Mutation trials on a minibinder against a Planctomycetia DinB-like domain-containing protein

The starting design was a helical minibinder of 84 residues: SKRMLKMILKADEEYLKNIPNEGLQDRYEKVIQTIELLKGEYGEKYAPLFEEKKRKVQEFRDNYKELAEAVKKTIELVEELEKQ

Its target was a DinB-like domain-containing protein from Planctomycetia, or possibly one domain of it: MNTTFDNDITINQMQLAYLDRIAADLPADQHYASAAGHGHSPAWVLGHLAIVGEMGCMLLGGEVTHREWIPVFGPGSSGKVEPDDAYTQESFLAAINTAYPKMHTLAAAADEELLARPHGVELLEDTPVKTVSQMTTLILTNHFAFHLSQLSSCRRAAGHAALF

The predicted pose of the binder on its target:
């Protein structure tokens, strides 16, 4: 097992705990509502975090289990979410709390050959993020924090004081 | 979404190249699901091409090497459509 991602995993564990606390205060009637009329809804942000977490697992030798969520929540999706019984906060949090801890385990077990491979995500090809290793750090830290901030803003708009 | 679905098919191809037949049915069903999702993403204009790829996957469902080749051919279709 490697220690390359120990700091990233620690940060993501904190982020996962904050996500659960934020989600507990999100009003159910705002689940599909676009923040400020043009922002992403909580449903989209949660589904997107879930799918990106599963993508991270796939890059590290795991799999994507909610392939049917990709057209609605995946990278490059429109951000428009039609209500559906499968798109509940509970379903997304369960997927997130399964995928990211699984990614922590897979990242710690990954060998150098796997981590050195190109990640294959075209949207990032003109960036310094080139390898599976770098993408893993991005997913666990930068990308998660970006979307966590979006959800935190939704919670504050519902009248709650900032947690962090 | 088209790019992530293509990446998933590449992972499926790699899995199929390296596994005994014991997991074949589950992976076959996931490949079929993914081709249906791609068909929806590319729309009615390209649906006949994805239906043909689906038929090839179905034809080879009992042989992991042939199934992996059918998945590879589906990836090649997606790569060709990306040039459009």
């Amino acid at each position: 097992m490697n220690t390359t991602f120990d700091n990233d995993i620690t940060i993501n564990q904190m982020q996962l705990a904050y996500l659960d606390r934020i989600a507990a205060d999100l009003p159910a009637d705002q689940h599909y509502a676009s923040a400020a009329g043009h922002g992403h809804s909580p449903a989209w942000v949660l589904g997107h975090l879930a799918i990106v977490g599963e993508m991270g697992c796939m890059l590290l030798g795991g799999e994507v289990t909610h392939r049917e969520w990709i057209p609605v929540f995946g990278p490059g999706s429109s951000g428009k979410v039609e209500p559906d019984d499968a798109y509940t906060q509970e379903s997304f949090l369960a997927a997130i709390n399964t995928a990211y801890p699984k990614m922590h385990t897979l990242a710690a077990a990954a060998d150098e050959e796997l981590l050195a491979r190109p990640h294959g995500v075209e949207l990032l090809e003109d960036t310094p993020v080139k390898t599976v290793s770098q993408m893993t750090t991005l997913i666990l830290t930068n990308h998660f924090a970006f979307h966590l901030s979006q959800l935190s803003s939704c919670r504050r708009a519902a009248g709650h004081a900032a947690l962090f | 979404s088209k790019r992530m679905l293509k990446m998933i098919l590449k992972a499926d191809e790699e899995y199929l190249k390296n596994i005994p037949n014991e997991g074949l049915q589950d992976r076959y069903e996931k490949v079929i699901q993914t081709i249906e999702l791609l068909k929806g993403e590319y729309g009615e204009k390209y649906a006949p091409l994805f239906e043909e790829k689906k038929r090839k996957v179905q034809e080879f469902r009992d042989n992991y090497k042939e199934l992996a080749e059918a998945v590879k051919k589906t990836i090649e279709l997606v790569e060709e459509l990306e040039k459009q």

All structures and outcomes here are computed predictions, plausible but untested by experiment.

The binder met the target mainly through two helices. On helix 1, M4, L5, M7, I8 and A11 covered a largely nonpolar patch around target I51, M55, M58, V64 and I70. On either side, R3 formed a salt bridge with target E122, and D12 formed one with target R67. On helix 2, R27 and K30 paired with target E63, K30 and T34 made hydrogen bonds to target R67, and L37 and E41 rested against target P71.

Trial 1. M7V+T34D changed both helices. M7 had touched target M58 and G120, and T34 had hydrogen-bonded to target R67. The variant was expected to show far weaker binding than the starting design. It could not be placed reliably on the target, leaving no contacts to read. Valine may have been too short, or aspartate a poor substitute for a neutral hydroxyl, but the trial did not separate the two.

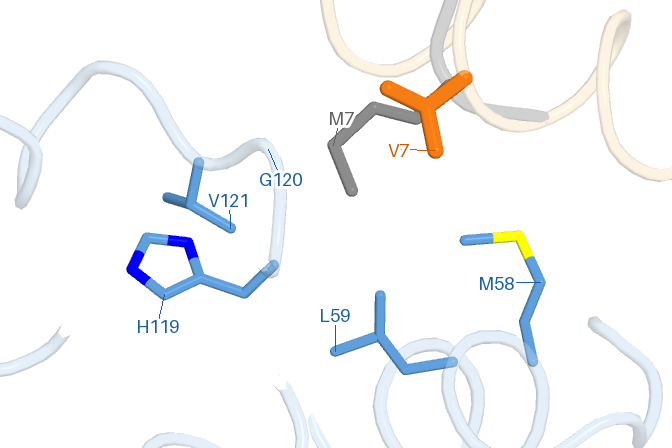
M7V near target M58, G120 and V121, with the old side chain gray, the new one orange and target residues blue. Throughout, dashed lines are the polar contacts of just the one model drawn; some don't hold up in repeat predictions, and the text doesn't count them.

Trial 2. E41D shortened the helix 2 side chain that lay against target P71. The mutation was predicted to weaken binding severely, and no dependable arrangement of the complex emerged. Since the charge was unchanged, glutamate's extra reach or its greater preference for helices probably mattered.

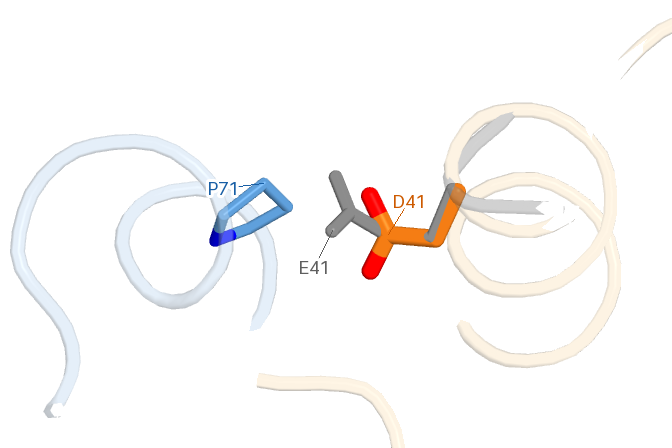
E41D beside target P71.

Trial 3. T34Y put an aromatic ring in place of the threonine bonded to target R67. For predicted binding to the target, it was very harmful. The binder's position became uncertain. Tyrosine carries its hydroxyl much farther from the backbone, so it may have both missed the hydrogen bond and crowded the arginine.

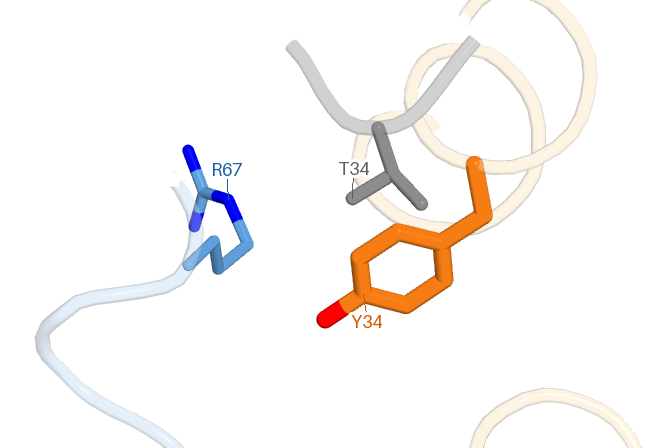
T34Y beside target R67.

Trial 4. R27Y replaced the helix 2 arginine that paired with target E63 while lying near the like charge of target R67. Our model estimated that it greatly diminished binding. No trustworthy contacts remained to explain this, though losing the positive charge near target E63 plausibly outweighed any relief from repulsion.

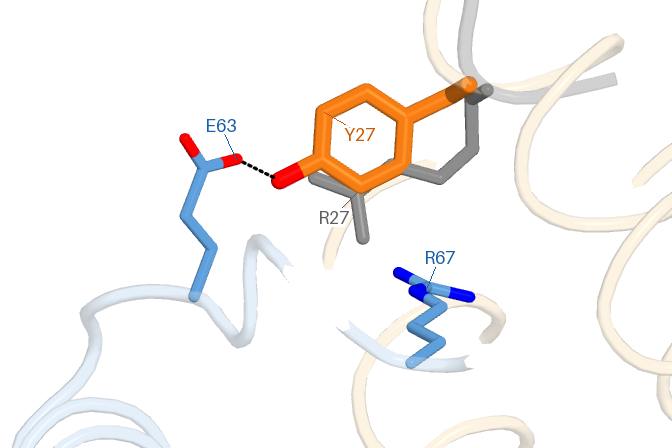
R27Y with target E63 and R67.

Trial 5. M4H+L5I altered the beginning of helix 1, where M4 had nestled against target I51, M55 and I70, and L5 against target I70. Model output for the pair: strongly impaired binding to the target. The variant found no convincing placement. A polar histidine likely suited this greasy patch poorly, although the branching of isoleucine could also have contributed.

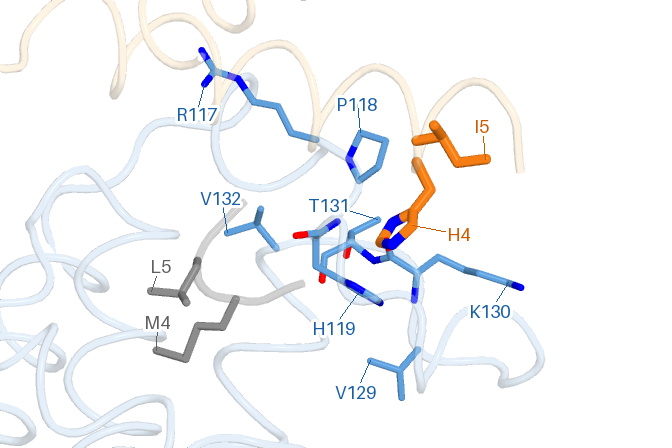
M4H+L5I laid onto the earlier design's pose, with target R117 to H119 and V129 to V132 drawn.

Trial 6. D12G removed the helix 1 carboxylate that bridged to target R67. The D12G variant was expected to bind far more weakly than the working design, still the starting sequence. Its bound geometry was unresolved. Glycine cannot form the salt bridge and tends to loosen helices, and either effect could account for the loss.

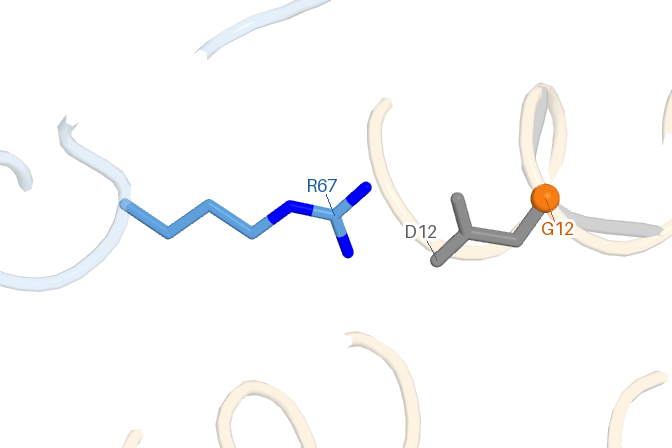
D12G laid onto the earlier design's pose, with target R67.

Trial 7. R3Q neutralized the helix 1 arginine that leaned on target E122 and formed a salt bridge with it. The mutation had essentially no effect on computed binding and was not kept. Q3 still touched target E122 without the charge pairing, suggesting that this salt bridge had contributed little.

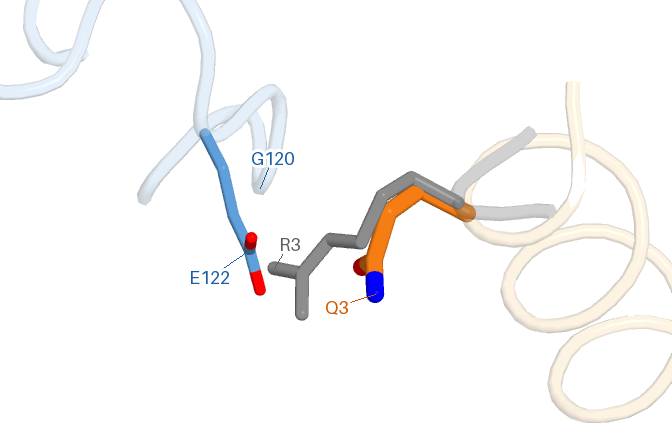
R3Q with target G120 and E122.

Trial 8. R3N exchanged the same arginine, the partner of target E122, for a shorter amide. For modelled binding, R3N was beneficial, and it entered the working design. N3 stayed against target E122 and hydrogen-bonded to the backbone of target G120 and E122. Binder K6 took over the salt bridge, while binder E82 now lay near the same acidic residue. Because glutamine had brought no gain, asparagine's shorter length probably placed its amide better for the backbone bonds.

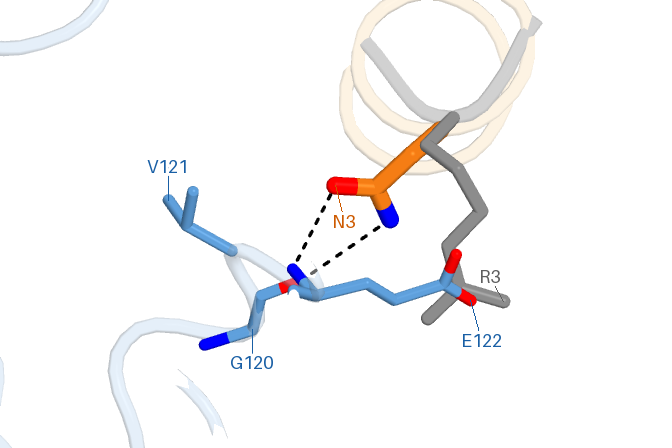
R3N with target G120, V121 and E122.

Trial 9. I8V trimmed one carbon from the helix 1 residue that contacted target M58, V64 and R67. Our model estimated that I8V boosted binding, and it was carried forward. V8 kept those partners, binder M7 reached target M55, and binder S1 gained a hydrogen bond to the backbone of target P71. The smaller side chain may have let the helix settle closer.

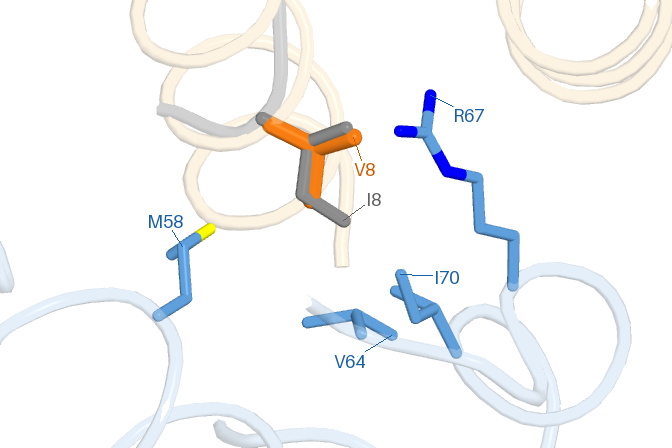
I8V among target M58, V64, R67 and I70.

Trial 10. K30D reversed a charge on helix 2. K30 had a salt bridge to target E63, along with packing and a backbone hydrogen bond to target R67. Model output for K30D: roughly unaltered binding, so lysine stayed. D30 lost the bridge but preserved both interactions with target R67, which may have been the more useful ones.

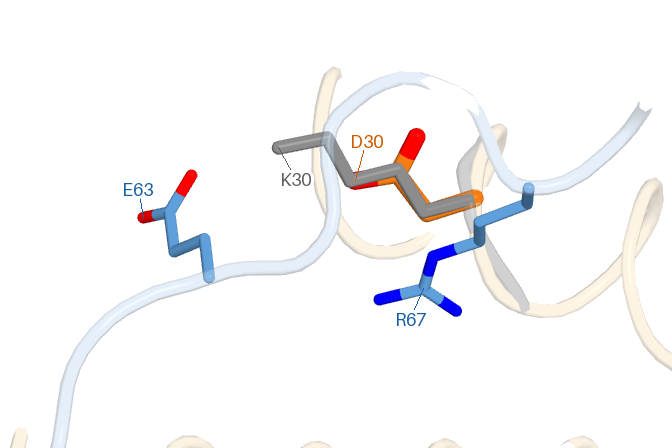
K30D with target E63 and R67.

Trial 11. R27D reversed the charge one helical turn away. In the working design at this stage, R27 sat near target R67 without a steady salt bridge to target E63. The variant was expected to show much weaker binding and was set aside. D27 made no lasting contact with the target. The contacts alone did not explain so large a drop, but together with R27Y it suggested a need for a long, positive side chain near target E63.

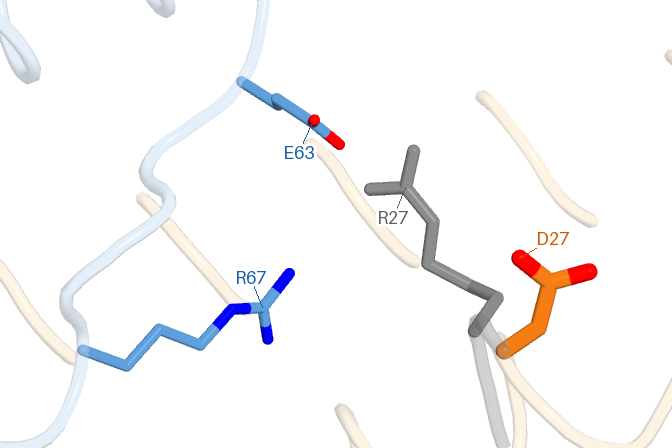
R27D with target E63 and R67.

Trial 12. A11N+Y15I changed two helix 1 positions. A11 had touched target M58, whereas Y15 had no consistent partner. The pair was predicted to improve binding, and both mutations joined the working design. N11 remained on target M58 and bonded to the backbone of target G62. I15 lay against target E63, and binder D12 now sat near that like charge. The added hydrogen bond or the new packing could have helped, but neither mutation was tried alone.

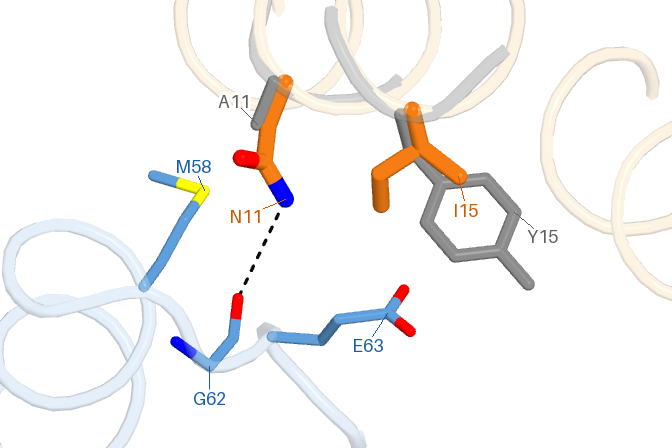
A11N+Y15I with target M58, G62 and E63.

Trial 13. Y64A removed a ring from binder helix 4 that had no stable contact with the target. For predicted binding, the mutation was beneficial, and it was retained. A64 did not engage the target either, and binder N11 lost its bond to target G62. The contacts did not explain the gain, which may have come indirectly through the binder's own fold.

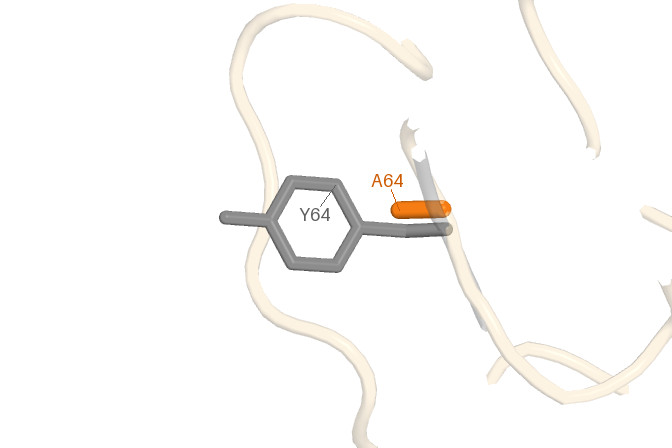
Y64A on the binder, with no target residue close enough to be drawn.

Trial 14. N11L+L37F changed the helix 1 residue touching target M58 and the helix 2 residue lying across target R67, E68 and P71. Our model estimated that the pair diminished binding, so neither was kept. Both positions held their partners, and L11 also reached target E63. However, binder M7 lost target M55 and G120, and binder I15 lost target E63. Extra bulk at either position may have shifted helix 1.

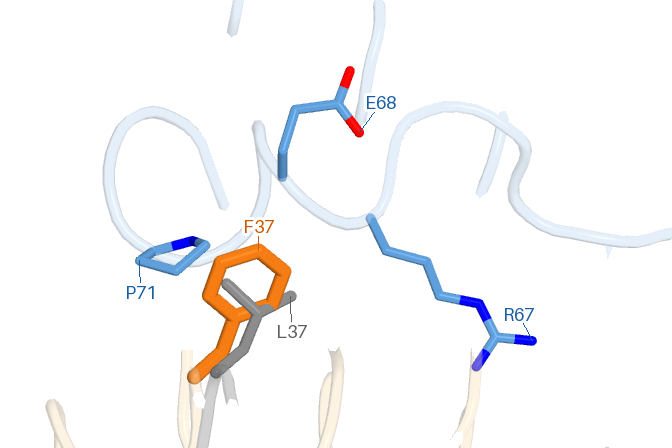
L37F with target R67, E68 and P71.

Trial 15. K30R conserved the positive charge of the lysine that bridged to target E63 and contacted target R67. Model output for K30R: about the same binding, leaving the working design unchanged. R30 reproduced the lysine's interactions but brought its charge close to target R67, and binder N11 regained its bond to target G62. As with K30D, the position appeared tolerant.

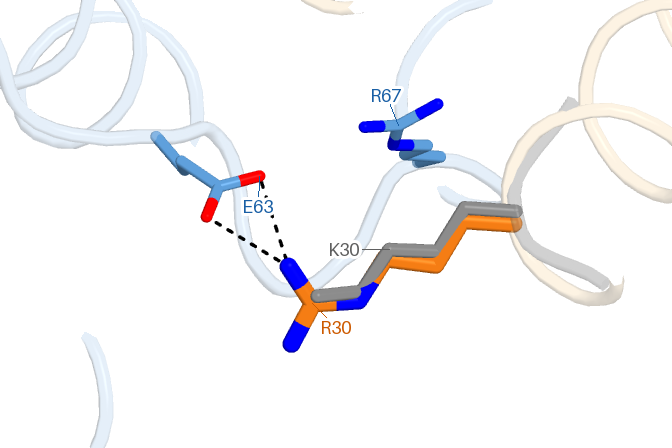
K30R with target E63 and R67.

Trial 16. M7L put a branched side chain in place of the helix 1 methionine that now spanned target M55, M58, G120 and V121. The variant was expected to bind on par with the working design and was not adopted. L7 touched only target G120, while the bond from binder N11 to target G62 returned. The contacts left it unclear why the lost packing cost so little.

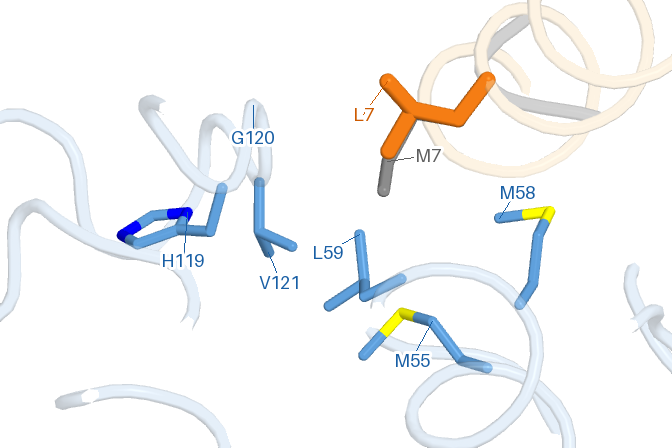
M7L with target M55, M58, G120 and V121.

The best design overall carried R3N+I8V+A11N+Y15I+Y64A and was predicted to bind far better than the start, with a confidently modelled interface. Its sequence was: SKNMLKMVLKNDEEILKNIPNEGLQDRYEKVIQTIELLKGEYGEKYAPLFEEKKRKVQEFRDNAKELAEAVKKTIELVEELEKQ

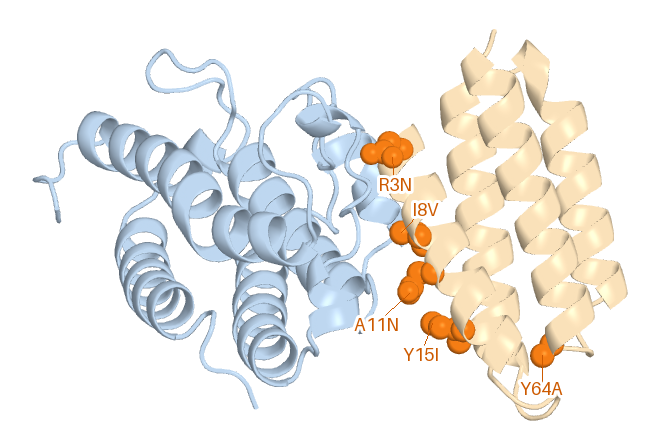
The whole final complex, with the target pale blue, the binder pale orange and side chains that differ from the start as orange spheres.

The predictions favored a binder that laid nonpolar helix 1 side chains over target I51, M55, M58, V64 and I70. These were M4 and L5, methionine or leucine at position 7, and a compact valine at 8. Beside them, asparagine at 3 suited the backbone of target G120 and E122. Binder N11 and I15 were favored as a pair, and alanine was preferred to tyrosine at binder position 64, outside the interface.

Around target E63, R67 and P71, the predictions favored an acidic D12, a positive R27, a small, hydrogen-bonding T34 and the full length of E41, while position 30 accepted either charge. They argued against glycine at 12, tyrosine or aspartate at 27, a bulky ring at 34 and a shorter acid at 41. M4H+L5I, M7V+T34D and N11L+L37F were also combinations to avoid, although the share of each mutation remained unknown.